# Editing a minibinder against a Bacillota transcriptional repressor

Target, a transcriptional repressor from Bacillota: MIRLHERLQFLQEKLTAKNYRVTPQRLLIMQIFCDHEGEHLSAEDIHRLVQEQFPEIGLATVYRTLELFAKMGIIERVHFGDGKNRYELSQHGKHAHHHLICIKCGDVAEVNEDLLERLERSIGEVYEFDILDHQVKFYGYCHRCRRGESK

Starting binder: GREKLYDREEIERQLQEFGEDFFRAREEEARENEDYDPEAFRRYLRLEREVFEEGMREMMRELGIDVQLNVLEFLLLFLKFMRRYREELRARA

Here is the predicted structure of the unmutated complex.
């Protein structure tokens, strides 16, 4: 169980280090991400969730907060070929996770294992390049769509 | 170690800044309504502002001079404040 206070304290440390104020709307949006950890939320999803408890916060505020949190590495933008930006909390540590994107139904699954370590080492050696990070997206058919079960 | 606390001055400033942005957005939205009556809306918006400001003064009186809140306590205070605001506004409608 991840304690909300620890996540809010982390947010406070990040914001304060860059001389940003720790406003209630920023804290609330962080709470939304904590309550929905593992989900890939669009700005519209986050706005809807915020409005359930706090109808006074508008969509423009949500967009600005998401841009700030992404710039600061608190959340990551995830691009799925549908043209919408989605967001998730950054994982602890520097290991990236990978996304499996169903081209038929749009479902996204996460692969939490770092399966690319050997490939990264080989690429780094061949190209004499220090790889600091990577992101990988795999496109295909989910379990249901490859068997013709989804609409 | 490095947790910053919200003192009385910061709490009041946060509430004031939120209110300013909130009422600016409300006024902009109202002007776009095709049934917009400027005089009637100005009176209602004044009521909303008055309720908000009275609620803020009441909340600040409930806090001690030496109040120090962490980020979670501040979020909870803010949510409590806005709940009271909505309840009071509904009671006057």

All structures and binding effects described here are computed predictions, not laboratory measurements.

## Helix 3 and its surroundings

Step 1. The binder's Arg86, in helix 3, forms a salt bridge with target Glu56. What does R86K do?

Result: Predicted affinity decreases, so the parent sequence stays. Lys86 hydrogen-bonds to the backbone of target Glu52, while binder Arg26 takes over the salt bridge. Arginine's longer reach and broader charged group may suit this site better.

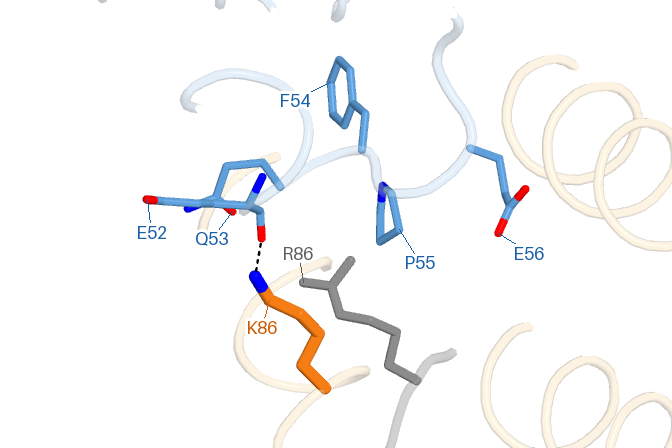
R86K near target Glu52 and Glu56, with the old side chain gray, the new one orange and target residues blue. In every panel, a dashed line is a polar contact in that particular model; only those that persist from model to model count as bonds in the text.

Step 2. The binder's Phe74, in helix 3, rests against target Pro24 and Leu27. How does F74Q fare?

Result: The edit is predicted to destabilize the complex greatly and is dropped. No reliable binding arrangement emerges, so new contacts cannot be assigned. Polar glutamine is probably a poor substitute for a large ring on this nonpolar patch.

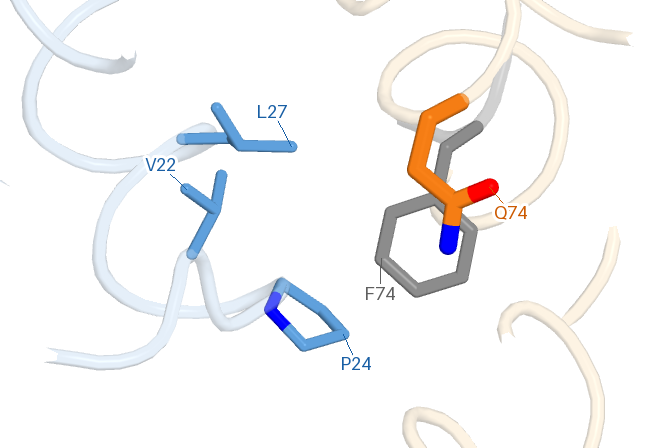
F74Q beside target Val22, Pro24 and Leu27.

Step 3. Neither binder Tyr44, in helix 2, nor Glu73, in helix 3, touches the target consistently. What follows from Y44R with E73D?

Result: Predicted affinity increases, and both edits enter the parent sequence. Neither new residue makes a lasting target contact, so the contacts do not explain the gain, and neither edit can be credited alone.

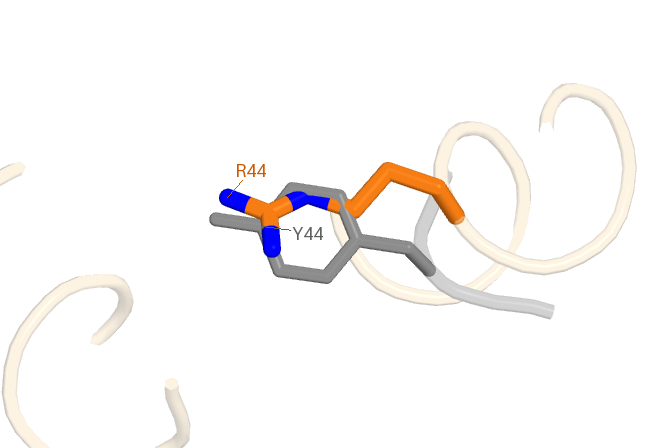
Y44R, with no target residue close enough to draw.

Step 4. Binder Asn70, in the loop before helix 3, touches target His5, while Met82, within that helix, meets target Phe54 and Glu56. What happens with N70S and M82I?

Result: This variant is expected to be a much weaker binder and is set aside. Ser70 loses His5, and Ile82 keeps only Phe54. The hydrogen bond from binder Glu3 to His5 also disappears. Shorter side chains may fill both sites less well, though their effects cannot be separated.

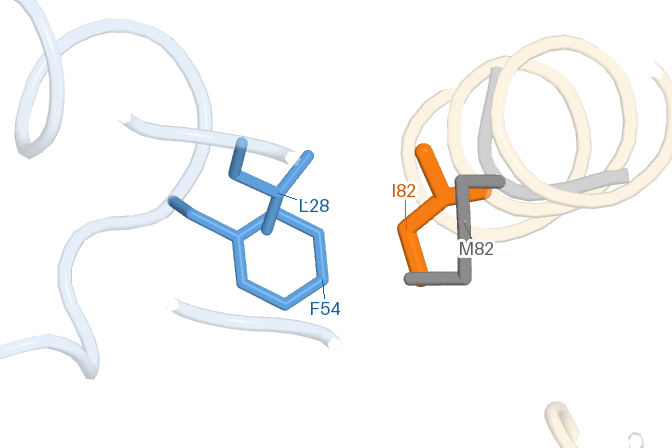
M82I near target Leu28 and Phe54, with the old binder laid onto the new pose.

Step 5. How does N70T alone affect the binder, given Asn70's contact with target His5?

Result: The complex is predicted to be destabilized, and asparagine stays. Thr70 still touches His5, so that contact does not explain the decline. Asparagine may shape the entry into helix 3 better than threonine or serine.

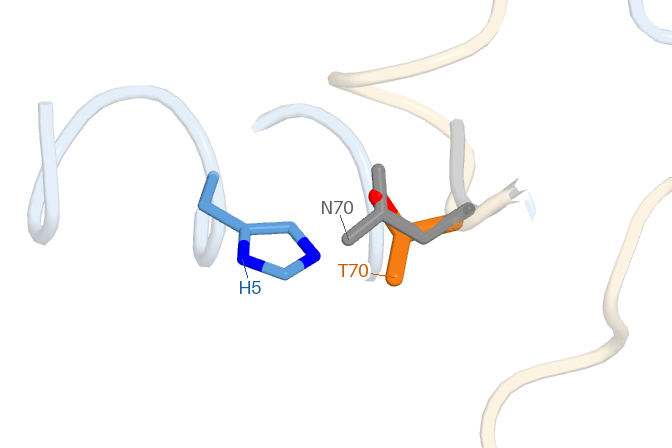
N70T beside target His5.

## Around the target's Arg21 to Pro24

Step 6. In the parent sequence, binder Phe18 in helix 1 touches target Phe54, and Leu75 in helix 3 meets target Leu27, Leu28 and Gln31. What do F18M and L75M do together?

Result: A weaker binder is expected, and neither edit is kept. The binder sits differently, with Met18 against target Thr23 and Pro24, and Met75 against target Leu8, Gln12, Val22 and Leu27. Both remain nonpolar, which suggests that shape matters too at one or both sites.

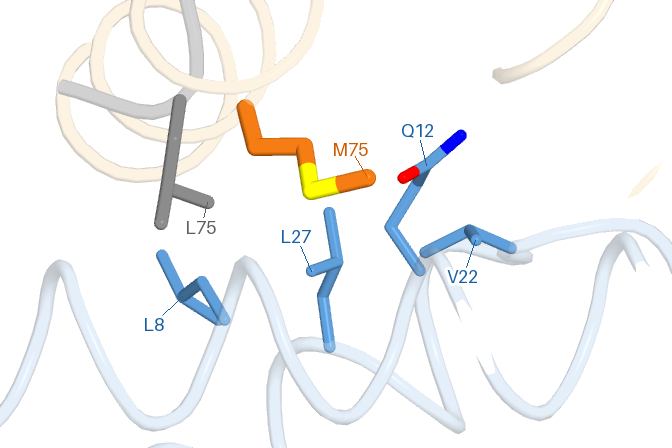
L75M among target Leu8, Gln12, Val22 and Leu27, with the old binder laid onto the new pose.

Step 7. Tyr6, in the binder's opening loop, lies against target Val22 and hydrogen-bonds to its backbone. What is the effect of Y6R?

Result: Predicted affinity decreases sharply, so tyrosine stays. Arg6 finds no stable partner, and the binder shifts position. Tyrosine probably helps anchor the loop by combining a flat ring with a hydrogen-bonding hydroxyl.

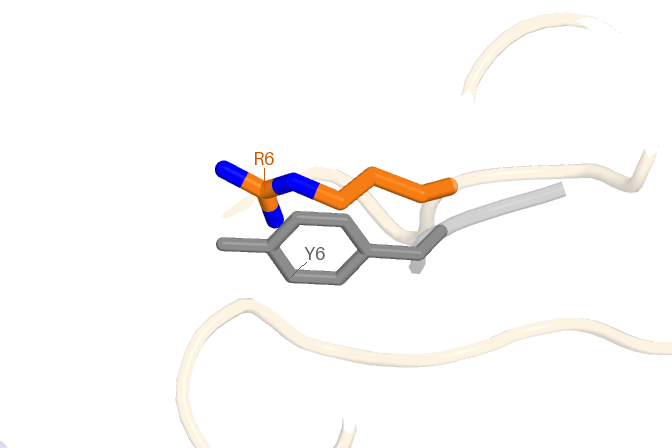
Y6R, with the old binder laid onto the new pose and no target residue close enough to draw.

Step 8. In binder helix 1, Glu17 forms a salt bridge with target Arg21, and Phe18 touches target Phe54. How do E17Y and F18N fare?

Result: The pair is predicted to destabilize the complex severely and is discarded. In an altered binding arrangement, Tyr17 leans on Arg21 without a salt bridge, and Asn18 meets target Pro24. Losing the charge pair, the phenylalanine ring or both could be responsible.

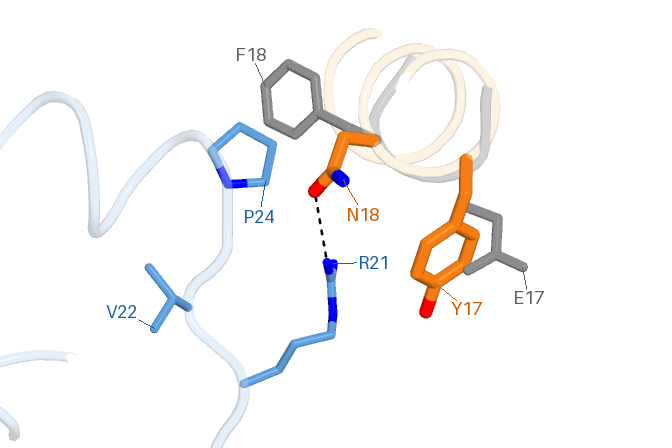
E17Y and F18N near target Arg21, Val22 and Pro24, with the old binder laid onto the new pose.

## Along the binding face of helix 3

Step 9. Binder Leu72 contacts target Met1, Leu4, His5 and Leu8. Binder Arg86 touches target Pro55, pairs with Glu56 and hydrogen-bonds to the Gln53 backbone. What comes of L72Y with R86Y?

Result: Predicted affinity decreases, leaving the parent sequence unchanged. Tyr72 keeps its neighbors except Met1. Tyr86 lies along Phe54, Pro55 and Glu56 of the target and hydrogen-bonds to Glu56, but cannot form a salt bridge. As with lysine, losing arginine's pairing may be costly, though L72Y could contribute.

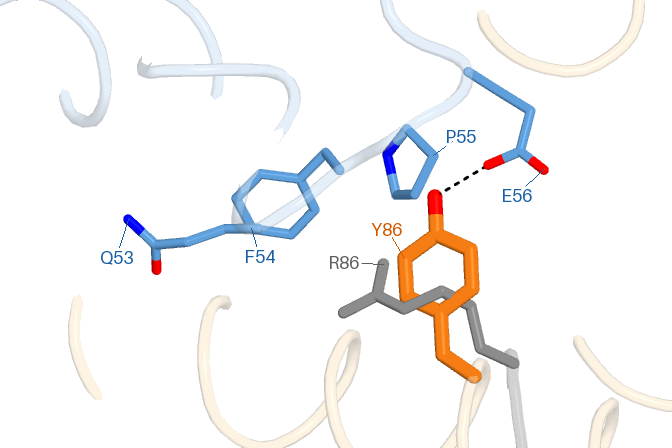
R86Y beside target Gln53, Phe54, Pro55 and Glu56.

Step 10. The binder's Leu79 only grazes target Gln53 and Phe54. What does L79K do?

Result: The edit is predicted to stabilize the complex substantially and joins the parent sequence. Lys79 hydrogen-bonds to target Gln31 and lies against Phe54, while binder Phe18 moves from Phe54 to target Glu56 and Ile57. Lysine likely suits this mixed site because its carbon chain can cover the ring while its amino group reaches a polar partner.

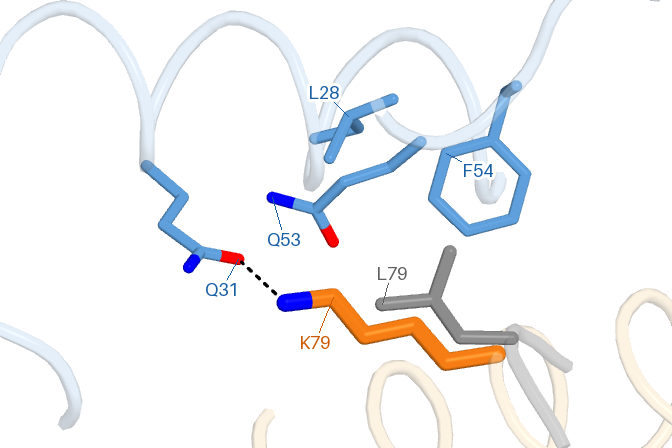
L79K among target Leu28, Gln31, Gln53 and Phe54.

## The interface core and outlying positions

Step 11. Binder Glu29, in helix 1, has no lasting target contact. What happens with E29Y?

Result: Predicted affinity is essentially unchanged, and the edit is not kept. Tyr29 also stays clear of the target, which probably explains the indifference.

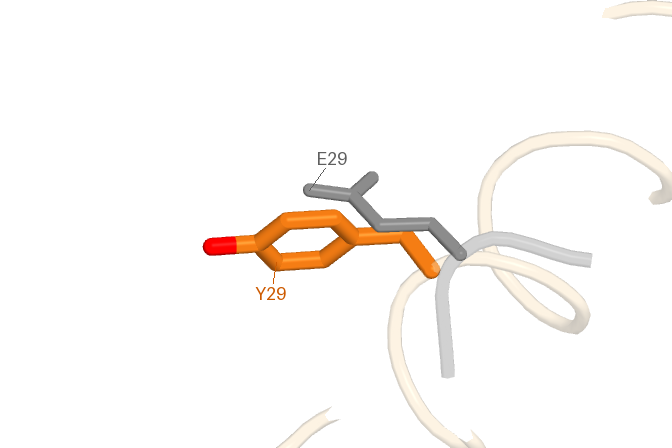
E29Y, with no target residue close enough to draw.

Step 12. Binder Leu89, late in helix 3, makes no consistent contact with the target. How does L89K fare?

Result: Binding is expected to be about as strong, and the parent sequence stays. Lys89 finds no target partner, probably lying too far out to matter. Binder Tyr6 loses its nonpolar contact with target Val22 at no evident cost.

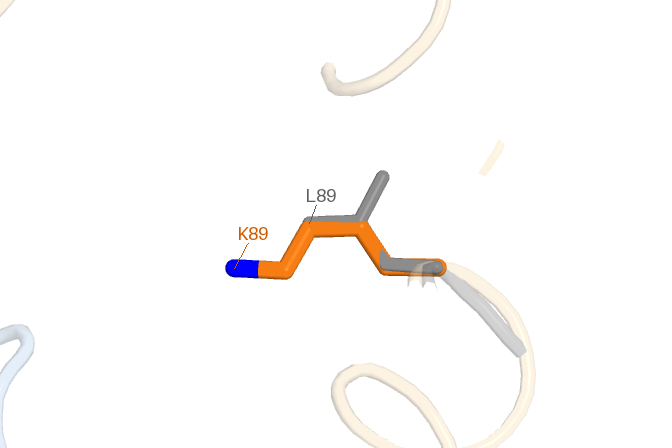
L89K, with no target residue near enough to show.

Step 13. Binder Phe74 covers target Pro24 and Leu27. What is the effect of F74L?

Result: The variant is expected to be a far weaker binder and is dropped. Leu74 keeps Leu27 but loses Pro24. Binder Tyr6 trades its hydrogen bond to the target's Val22 backbone for one to Gln12, and binder Phe18 shifts to Pro24. Together with F74Q, this suggests that the site needs the ring's size and shape as well as its nonpolar character.

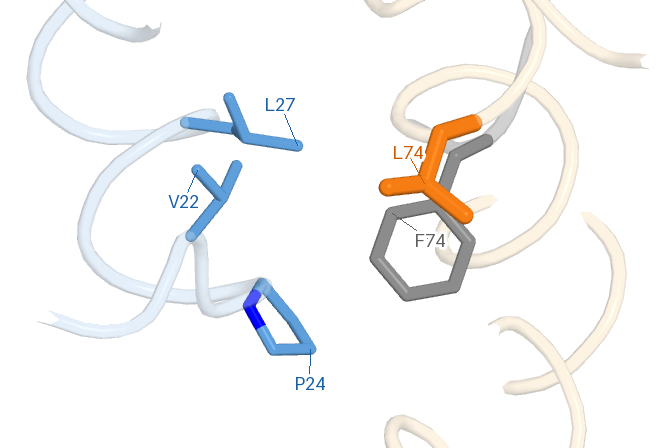
F74L beside target Val22, Pro24 and Leu27.

Step 14. Binder Leu76, in helix 3, has no regular target partner. What does L76R do?

Result: The predicted stability of the complex hardly changes, so leucine stays. Arg76 just brushes target Met1, probably too lightly to help.

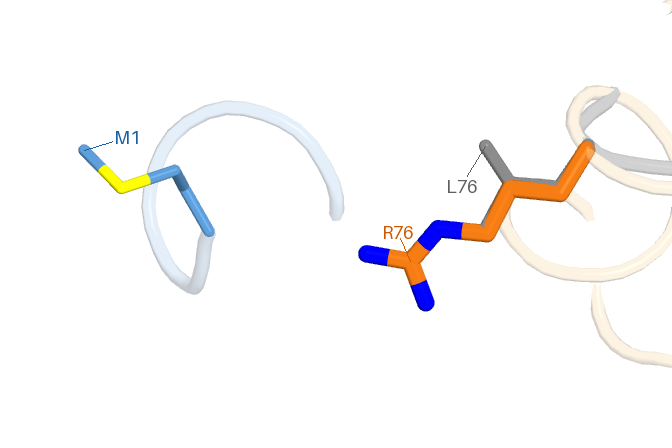
L76R near target Met1.

Step 15. Neither binder Glu29 nor Arg61, in helix 2, touches the target consistently. What follows from E29Y with R61E?

Result: Predicted affinity holds about level, and neither edit is carried forward. Both new residues remain away from the target, so even the charge reversal appears to be tolerated.

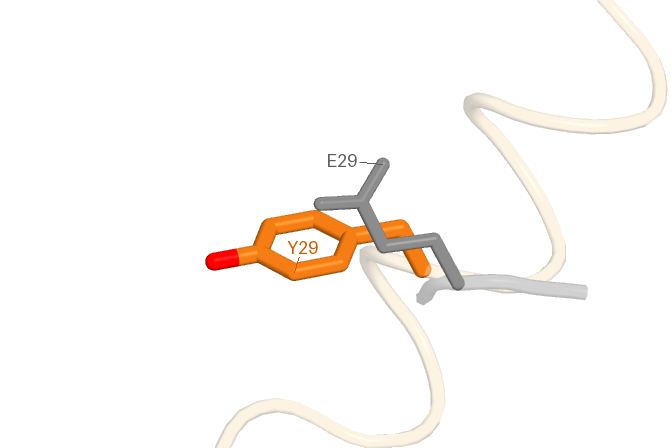
E29Y, with no target residue in drawing range.

## What the target wants from a binder

The best design comes from step 10. It carries Y44R, E73D and L79K and is expected to be a much stronger binder than the starting design, with a confidently modelled interface.

Its sequence: GREKLYDREEIERQLQEFGEDFFRAREEEARENEDYDPEAFRRRLRLEREVFEEGMREMMRELGIDVQLNVLDFLLLFKKFMRRYREELRARA

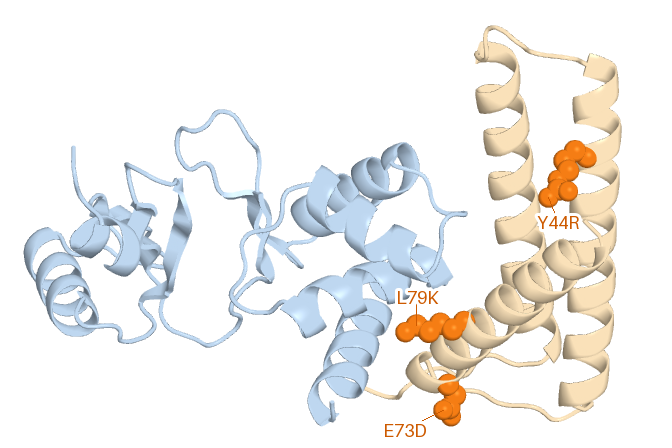
The final complex, with the target pale blue, the binder pale orange and side chains that differ from the start as orange spheres.

The predictions favor a nonpolar face on binder helix 3. Val71, Leu72, Phe74 and Leu75 cover the target's Leu4, Leu8, Pro24, Leu27 and Leu28, while Phe78 and Met82 meet its Phe54. The evidence is clearest for an aromatic ring at position 74. Val71 and Phe78 are untested, and positions 18, 72, 75 and 82 change only in paired edits.

Around that face, the predictions favor side chains that combine surface contact with a polar bond: Tyr6 at the target's Val22, Lys79 at its Gln31 and Phe54, and Arg86 at its Glu56. They also favor keeping Asn70 and, less certainly, Glu17 opposite target Arg21 and the ring of Phe18.

The edits to avoid are those that shrink Phe74 or strip these polar bonds, even with a seemingly conservative swap such as arginine to lysine. The edits tried at positions 29, 61, 76 and 89 make little predicted difference, but the gain from Y44R with E73D suggests that positions outside the contact surface can still matter.